The surface covered by the binder lay on the ribosomal silencing factor RsfS from Alphaproteobacteria, and took in several strands together with neighbouring helices and loops. The binder was a nanobody (VHH) of 119 residues. All structures here were predicted, and every verdict on binding was computed from them rather than measured.

Target sequence: MHRLVMTSLDDDQAVEAVSIPLAGKSSIADYMVIASGRSTRQVASMATKLAEKIKAECGCIVRIEGLPAADWVLLDAGDIIIHLFRPEVRSFYNLERMWQFGEAPAASAATPQA

Starting nanobody: QVQLVESGGGLVQAGGSLRLSCAASGSLDSKYALGWYRQAPGKQRELVAAINGNGKAHYADSVKGRFTISRDNAKNTVYLQMNSLKPGDTAVYYCNLKDLSSVLLKAYWGQGTQVTVSS

Predicted starting complex, target first:
């Protein structure tokens, strides 16, 4: 599943796709994937294509939130959580700071460190 | 579970001002991003303004310079100051909270408050 997700985002020309392993940070999923689209149309298209591919290959139901606005789209594929953003929205939420740098809530710390 | 209650909507003439308030049932700390969305009849819901736990604000281009978002963590309240209102600002305004410490970016929504701008 993880390789499928990363390949699909690359094929759709996602901007700055990153994968964050959640081991030791959260038991909800194995990975959090974050990527950007250059437009709301690209964000929506990437989300729809991902959900179809995951269902077809893995038989997994994917929950999608954030359509049709597509300034932020969340895909919950169970083992992988995918966040697709427009670039300005991605910078505003800054999930990489929370999850990539060890500021995750596994220690119940909610305050980001600068 | 967080509950959000909007207030401050109403009828106002073009060029006027309104201040929307959104009271949260829980503590507002740096792990929450708060925002205002609006939905006009027959339109899709759109982001108006958002403020993160560090106090950075983001605005839709259509409201930059006219609207200001702020948060008062001591009162568990977020505000939207709306100045120089136009008839095109007429919509139901929704308060939104996103839990940035949630892997799923869990979101909570208020029930909305009507803003009507007459010409």
């Amino acid at each position: 599943m993880h390789r499928l997700v990363m390949t699909s985002l690359d094929d759709d020309q996602a901007v700055e796709a990153v994968s964050i392993p959640l081991a030791g940070k959260s038991s909800i999923a194995d990975y959090m994937v974050i990527a950007s689209g250059r437009s709301t149309r690209q964000v929506a298209s990437m989300a729809t294509k991902l959900a179809e591919k995951i269902k077809a290959e893995c038989g997994c139901i994917v929950r999608i939130e954030g359509l049709p606005a597509a300034d932020w789209v969340l895909l919950d594929a169970g083992d992988i959580i995918i966040h697709l953003f427009r670039p300005e929205v991605r910078s505003f939420y800054n999930l990489e700071r929370m999850w990539q740098f060890g500021e995750a809530p596994a220690a119940s710390a909610a305050t980001p460190q600068a | 579970q967080v509950q959000l209650v909007e207030s401050g909507g109403g009828l106002v003439q073009a060029g006027g001002s309104l201040r929307l308030s959104c009271a949260a049932s829980g503590s507002l700390d740096s792990k929450y991003a708060l925002g205002w969305y609006r939905q006009a009849p027959g339109k899709q819901r759109e982001l108006v303004a958002a403020i993160n736990g560090n106090g950075k604000a983001h605005y839709a281009d259509s409201v930059k310079g006219r609207f200001t978002i702020s948060r008062d963590n001591a009162k568990n309240t977020v505000y939207l100051q709306m100045n120089s209102l136009k008839p095109g600002d007429t919509a139901v305004y929704y308060c939104n909270l996103k839990d940035l410490s949630s892997v799923l970016l869990k979101a909570y929504w208020g029930q909305g408050t009507q803003v009507t701008v007459s010409s």

Residues were numbered sequentially along each chain, without an antibody numbering scheme. Each mutant was made from the baseline, meaning the best design up to that point, and all substitutions were in the binder. The starting nanobody could not be placed reliably on the target.

Mutant 1 carried Leu100Arg in CDR3, where the leucine had no assignable partners. Versus the baseline, it was predicted to be the weaker binder. Its placement was also uncertain, so no contact could explain the cost of exchanging a hydrophobic side chain for a charged one. Leu100 was kept.

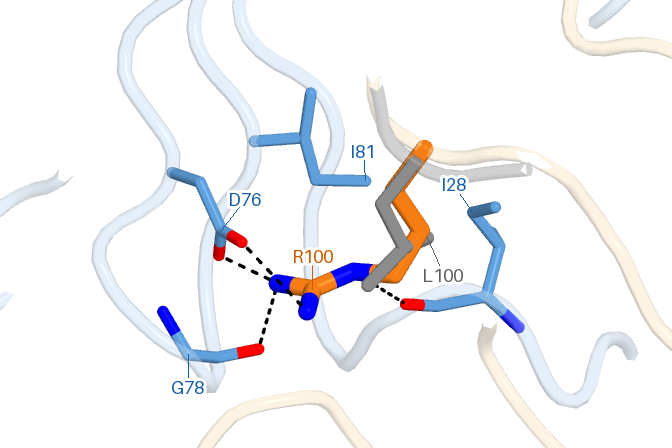
Leu100Arg is shown with the old binder laid onto the new pose, the old side chain in gray, the new one in orange, and target Ile28, Asp76, Gly78 and Ile81 in blue. These views use one predicted model apiece and draw its polar contacts as dashes; the discussion ignores those that don't recur across predictions.

Mutant 2 combined Ser30Tyr and Ala33Val in CDR1, Asn52Ser in CDR2 and Val103Leu in CDR3, all at positions without known contacts. Following these substitutions, the modelled complex showed impaired binding. No dependable pose emerged, and the loss could not be traced to any one change. All four were dropped.

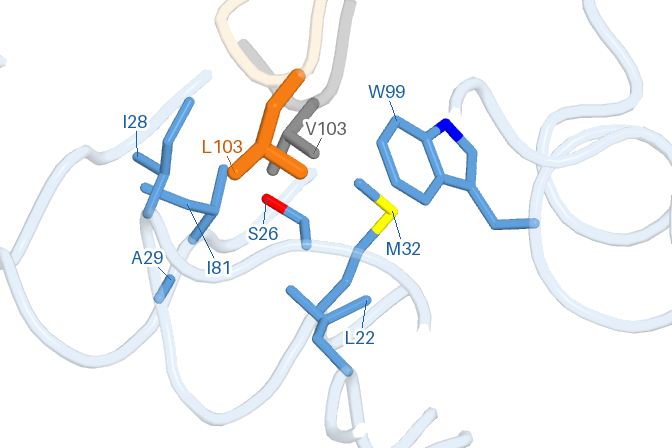
Val103Leu is shown with target Leu22, Ile28, Met32, Ile81 and Trp99.

Mutant 3 paired Asp29Leu in CDR1 with Leu100Pro in CDR3; neither original residue had defined partners. The computed takeaway was that binding deteriorated. Proline restricts the backbone and may have distorted CDR3, but the pose was unresolved and the loss of the aspartate could equally have mattered. The baseline stayed as it was.

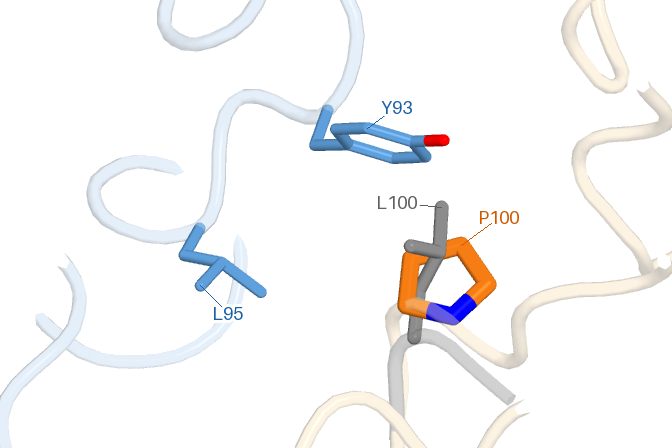
Leu100Pro is shown with target Tyr93 and Leu95.

Mutant 4 carried Lys98Arg in CDR3, at a lysine whose contacts were undetermined. Judged against the baseline, its predicted hold on the target was neither firmer nor looser. The binder again had no settled position. Retaining a long, positively charged side chain plausibly made this a neutral exchange, and it was not carried forward.

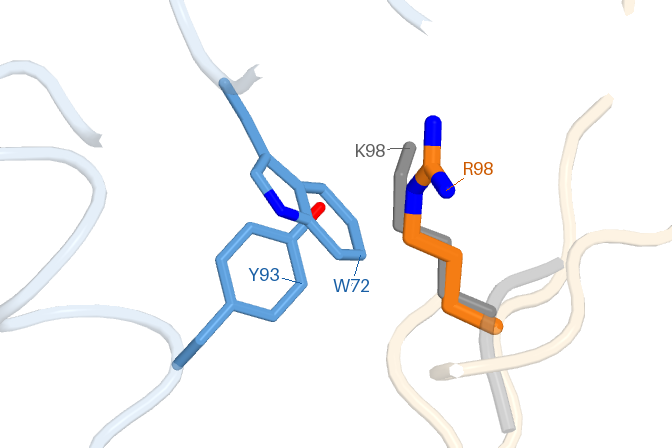
Lys98Arg is shown with target Trp72 and Tyr93.

Mutant 5 carried Leu100Phe, with the leucine's partners still unknown. In this variant, the modelled interaction with the target was weakened. There was no trustworthy pose to inspect, but since phenylalanine is also nonpolar, hydrophobicity alone seemed insufficient at this position. Leu100 remained.

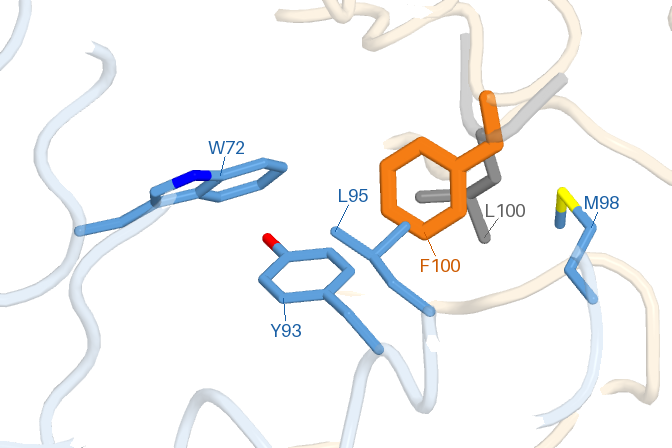
Leu100Phe is shown with target Trp72, Tyr93, Leu95 and Met98.

Mutant 6 combined Tyr32Asn in CDR1, His58Leu in CDR2, and Leu104Met and Lys106Pro in CDR3, none at a residue with established contacts. Set against the baseline, the variant was predicted to bind tighter, and it now had a well-defined pose. Binder Leu58 rested against target Glu88, Val89 and Phe92 on a helix, while Met104 lay against target Ile28, Asp76 and Ile81. Asn32 and Pro106 made no consistent contact.

Leucine and the flexible methionine probably suited the nonpolar parts of these two patches, although the other substitutions could have helped by shaping the loops. None was tested alone, and all four entered the baseline.

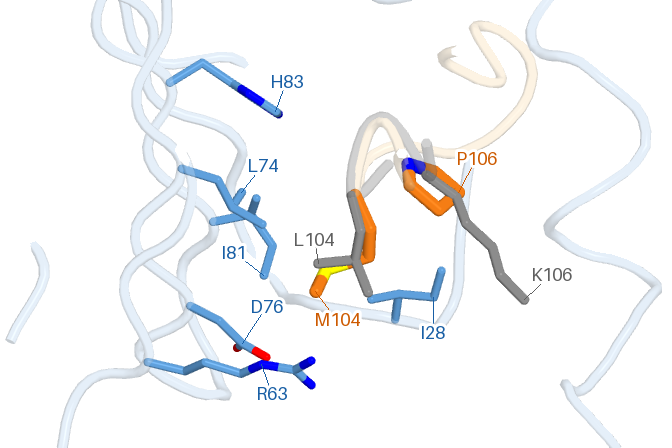
Leu104Met and Lys106Pro are shown with target Ile28, Arg63, Leu74, Asp76, Ile81 and His83.

Mutant 7 carried Lys98Ile. The lysine had lain against target Trp72 and Tyr93 and formed a hydrogen bond to Tyr93. Versus the baseline, the variant was expected to be the weaker binder, and its pose became uncertain. A shorter, branched side chain without a polar tip probably could not reproduce the way lysine reached along the two aromatic rings. Lys98 was kept.

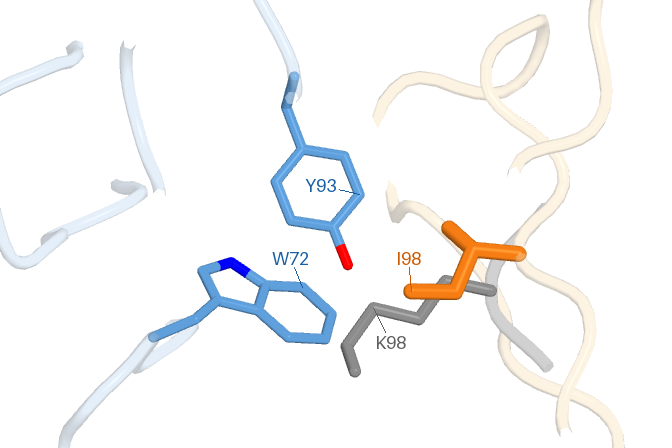
Lys98Ile is shown with target Trp72 and Tyr93.

Mutant 8 carried Asn52Asp in CDR2, where the asparagine had sat against target Phe92. Following this substitution, the complex showed improved predicted binding. Asp52 kept the same contact, while binder Lys56 gained a hydrogen bond to the backbone of target Ser91 and binder Leu105 came against target Tyr93. Aspartate adds a negative charge with little change in shape, so it may have helped to orient nearby Lys56. This mutant became the baseline.

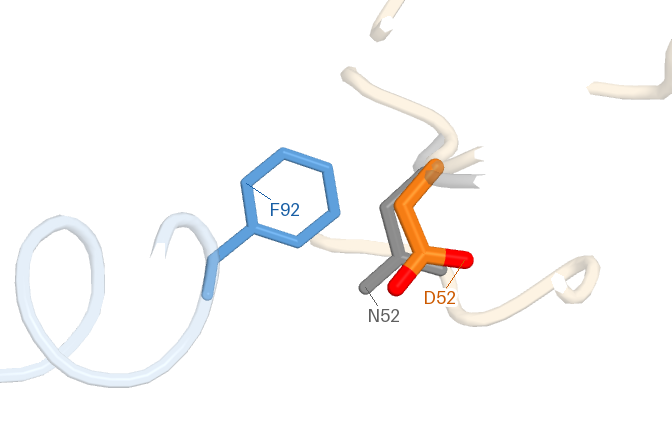
Asn52Asp is shown with target Phe92.

Mutant 9 paired Ala57Thr in CDR2 with Ala107Gln in CDR3. The alanines had only grazed target Phe92 and Glu65, respectively. The takeaway from the prediction was that binding improved. Thr57 still just brushed Phe92, whereas Gln107 packed against target Glu65 and Trp72 and formed a hydrogen bond to Glu65. Binder Leu105 lost its contact with target Tyr93. The longer reach and amide group of glutamine offered a plausible explanation, but its effect was not separated from that of threonine. Both were carried forward.

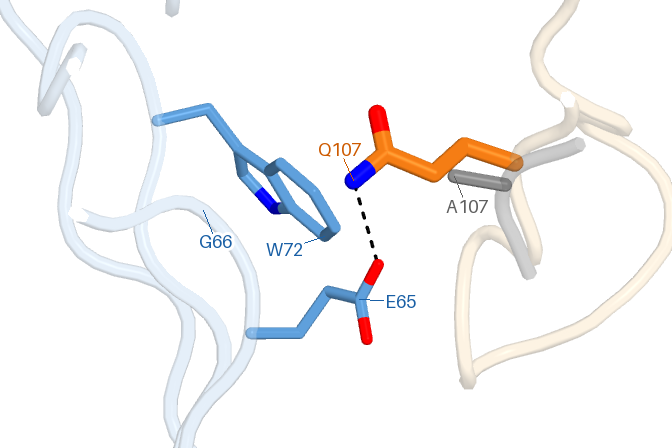
Ala107Gln is shown with target Glu65, Gly66 and Trp72.

Mutant 10 combined Ala33Ser in CDR1, Asn54Glu in CDR2, and Ser102Gly and Val103Leu in CDR3. Ala33 had rested on target Phe92, Asn54 had no persistent partner, and Ser102 had skimmed target Ile28 and Trp99. Val103 had nestled among target Leu22, Ile28, Met32 and Trp99, with its backbone hydrogen-bonded to target His83. Judged against the baseline, the variant's modelled hold was far looser.

Leu103 reached the same hydrophobic residues but lacked the backbone hydrogen bond. Ser33 only brushed target Phe92 and Tyr93, and Glu54 and Gly102 had no lasting contacts. Binder Leu100 gained target Trp72, but Met104 lost target Asp76, and Gln107 lost both its hydrogen bond to Glu65 and its packing on Trp72. A bulkier residue beside a flexible glycine may have shifted CDR3, though no single substitution could be blamed. None was kept.

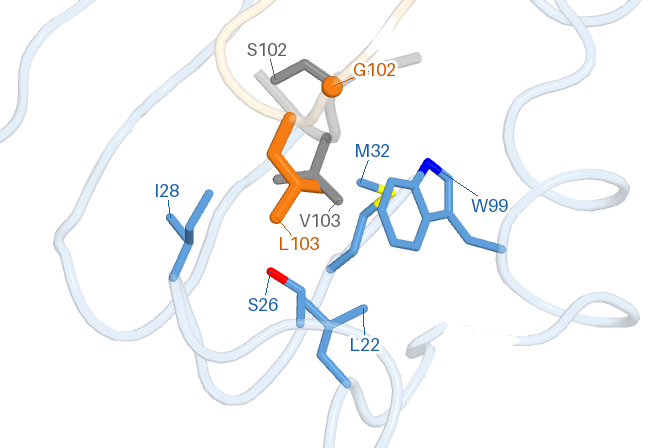
Val103Leu and Ser102Gly are shown with target Leu22, Ser26, Ile28, Met32 and Trp99.

Mutant 11 carried Ala33Val alone, at the alanine that lay against target Phe92. In this variant, the predicted interaction was preserved at about the same strength. Val33 touched both Phe92 and Tyr93, and binder Leu100 and Leu105 picked up target Met98 and Tyr93, respectively. The site apparently had room for a slightly larger nonpolar group, but the added contacts brought no clear benefit. Ala33 stayed in the baseline.

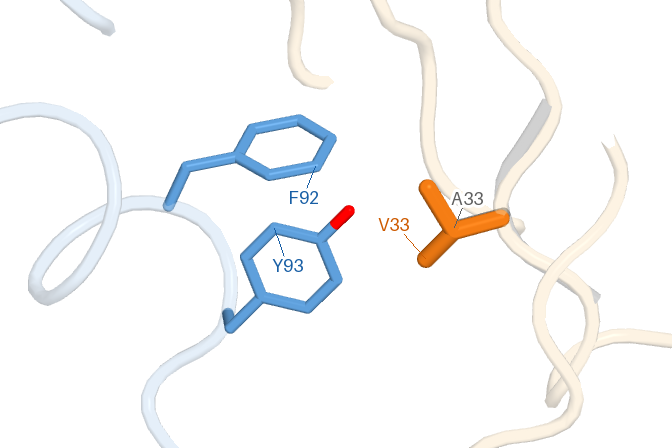
Ala33Val is shown with target Phe92 and Tyr93.

Mutant 12 combined Lys31Ile in CDR1, Ile51Ser and Thr57Ser in CDR2, and Lys98Arg in CDR3. Lys31 had no regular partner, Ile51 and Thr57 had lightly touched target Phe92, and Lys98 had lain along target Trp72 and Tyr93. Set against the baseline, the variant was computed to bind much more weakly.

The contacts did not explain this. Ile31 gained target Met98, both serines still grazed Phe92, and Arg98 kept both aromatic partners and formed a hydrogen bond to Tyr93. Isoleucine at position 51 commonly faces into the nanobody fold, so serine might have removed support for CDR2, but that was not tested alone. The set was discarded.

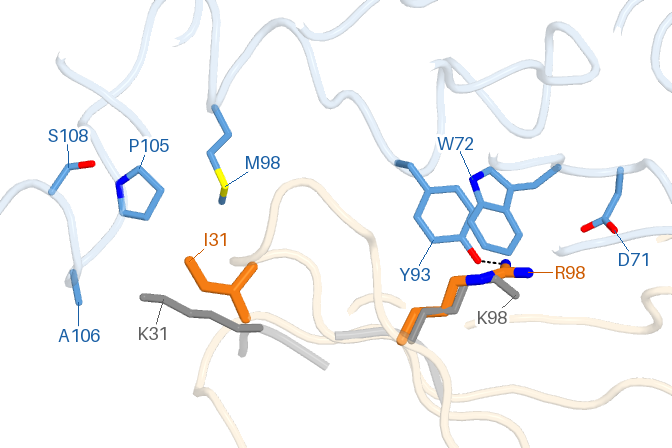
Lys98Arg and Lys31Ile are shown with target residues including Asp71, Trp72, Tyr93 and Met98.

Mutant 13 paired Ser30Gly in CDR1 with Asn54Asp in CDR2. Neither original residue had touched the target consistently. Versus the baseline, the variant was predicted to be the stronger binder. The new residues made no stable contact either; elsewhere, binder Leu105 regained target Tyr93 and Gln107 lost its hydrogen bond to target Glu65. The benefit was presumably indirect, through loop conformation or charge, and could not be divided between the two substitutions. Both entered the baseline.

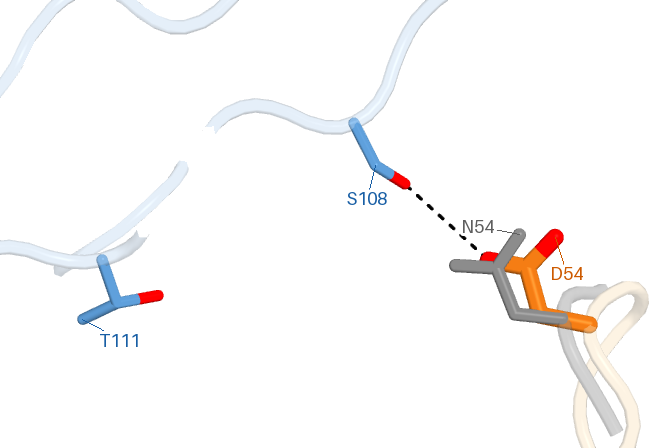
Asn54Asp is shown with target Ser108 and Thr111.

Mutant 14 carried Lys98Tyr, at the lysine resting on target Trp72 and Tyr93. Following this substitution, the modelled complex showed severely impaired binding, and the binder could no longer be placed with confidence. Although its neighbours on the target were aromatic, a rigid ring probably fitted poorly in the space used by the slender lysine chain. Lys98 was retained.

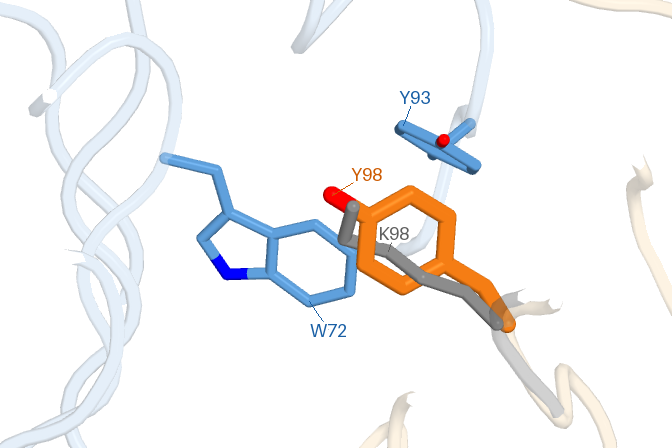
Lys98Tyr is shown with target Trp72 and Tyr93.

Mutant 15 paired Lys98Arg with Leu105Lys in CDR3. Lys98 had contacted target Trp72 and Tyr93, and Leu105 had sat among target Trp72, His83, Tyr93 and Leu95. The computed takeaway was that binding deteriorated sharply.

Arg98 kept only Trp72, and Lys105 only Trp72 and Leu95. Binder Val103 lost target Met32 and its backbone hydrogen bond to His83, and Gln107 lost Trp72, although binder Ala33 gained Tyr93 and Leu100 gained Trp72. Placing a charge in a largely hydrophobic site was the likeliest cause. However, Lys98Arg had been neutral alone only in the starting design, so it could have contributed here. Neither was kept.

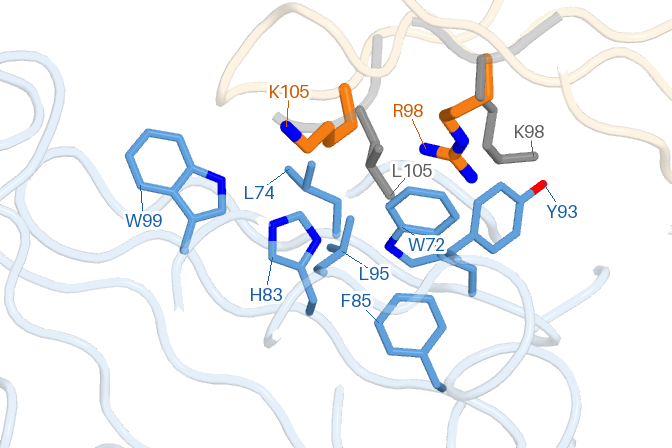
Leu105Lys and Lys98Arg are shown with target Trp72, Leu74, His83, Phe85, Tyr93, Leu95 and Trp99.

Mutant 16 carried Lys98Trp, again replacing the lysine against target Trp72 and Tyr93. Judged against the baseline, its predicted hold on the target was much looser. No reliable pose remained. As with tyrosine, the likely difficulty was a broad, stiff side chain, perhaps together with loss of the positive charge. The baseline was unchanged.

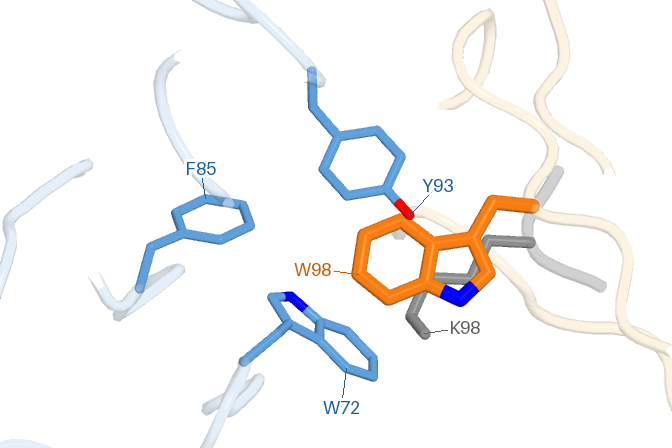
Lys98Trp is shown with target Trp72, Phe85 and Tyr93.

Mutant 17 carried Gln107Tyr in CDR3, where the glutamine had leaned on target Trp72. In this variant, the computed interaction was greatly weakened. Tyr107 packed against target Glu65 and Trp72 and formed a hydrogen bond to Glu65, while binder Leu105 lost target Tyr93. That same loss had accompanied an improvement in mutant 9, so the contacts did not account for so large a decline. The ring may have been difficult for the loop to accommodate. Gln107 was kept.

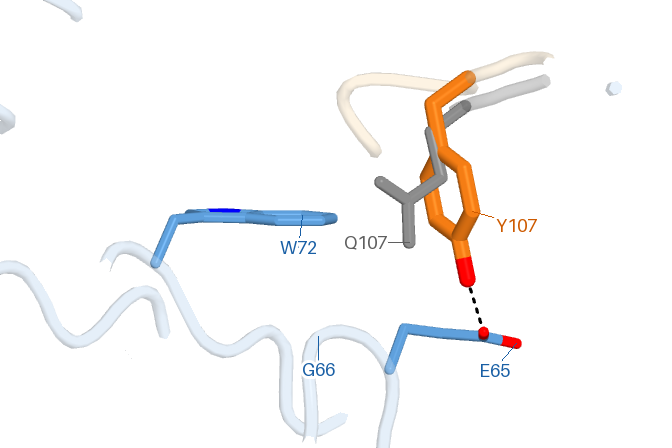
Gln107Tyr is shown with target Glu65, Gly66 and Trp72.

The best design overall was mutant 13, which had a confidently modelled interface and was predicted to bind far better than the starting nanobody. It carried Ser30Gly, Tyr32Asn, Asn52Asp, Asn54Asp, Ala57Thr, His58Leu, Leu104Met, Lys106Pro and Ala107Gln.

Final nanobody: QVQLVESGGGLVQAGGSLRLSCAASGSLDGKNALGWYRQAPGKQRELVAAIDGDGKTLYADSVKGRFTISRDNAKNTVYLQMNSLKPGDTAVYYCNLKDLSSVMLPQYWGQGTQVTVSS

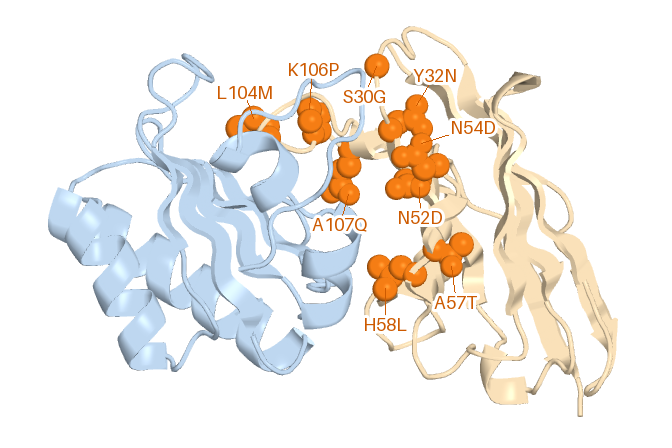
The whole final complex is shown with the target in pale blue, the binder in pale orange, and the side chains that differ from the start as orange spheres.

Taken together, the predictions favored a binder that laid hydrophobic CDR3 side chains across the target's strands and adjoining helix. Binder Val103 met target Ile28, Met32 and Trp99, Met104 met Ile28, Asp76 and Ile81, and Leu105 sat among Trp72, His83, Tyr93 and Leu95. The backbone hydrogen bond from Val103 to target His83 appeared worth preserving, as mutants 10 and 15 both lost it and fared far worse. Around target Trp72 and Tyr93, the preferred binder residues were a long, flexible lysine at 98, leucine at 100 and glutamine at 107.

A second patch centred on target Phe92. There the predictions favored a small nonpolar residue at binder position 33, aspartate at 52 and leucine at 58, supported by Ala50 and by Lys56, which in the final model formed a hydrogen bond to the Phe92 backbone. Framework residues Tyr37, Gln44 and Leu47, which were never varied, covered the target loop containing Pro68, Ala69 and Asp71.

The predictions disfavored isoleucine or aromatic rings at binder position 98, tyrosine at 107 and, in the starting design, arginine or phenylalanine at 100. Less directly, because they came with other substitutions, lysine at 105, leucine at 103 and proline at 100 also looked best avoided. Added contacts alone were a poor guide to predicted binding, which seemed to depend more on side chains that fitted without disturbing the rest of the interface.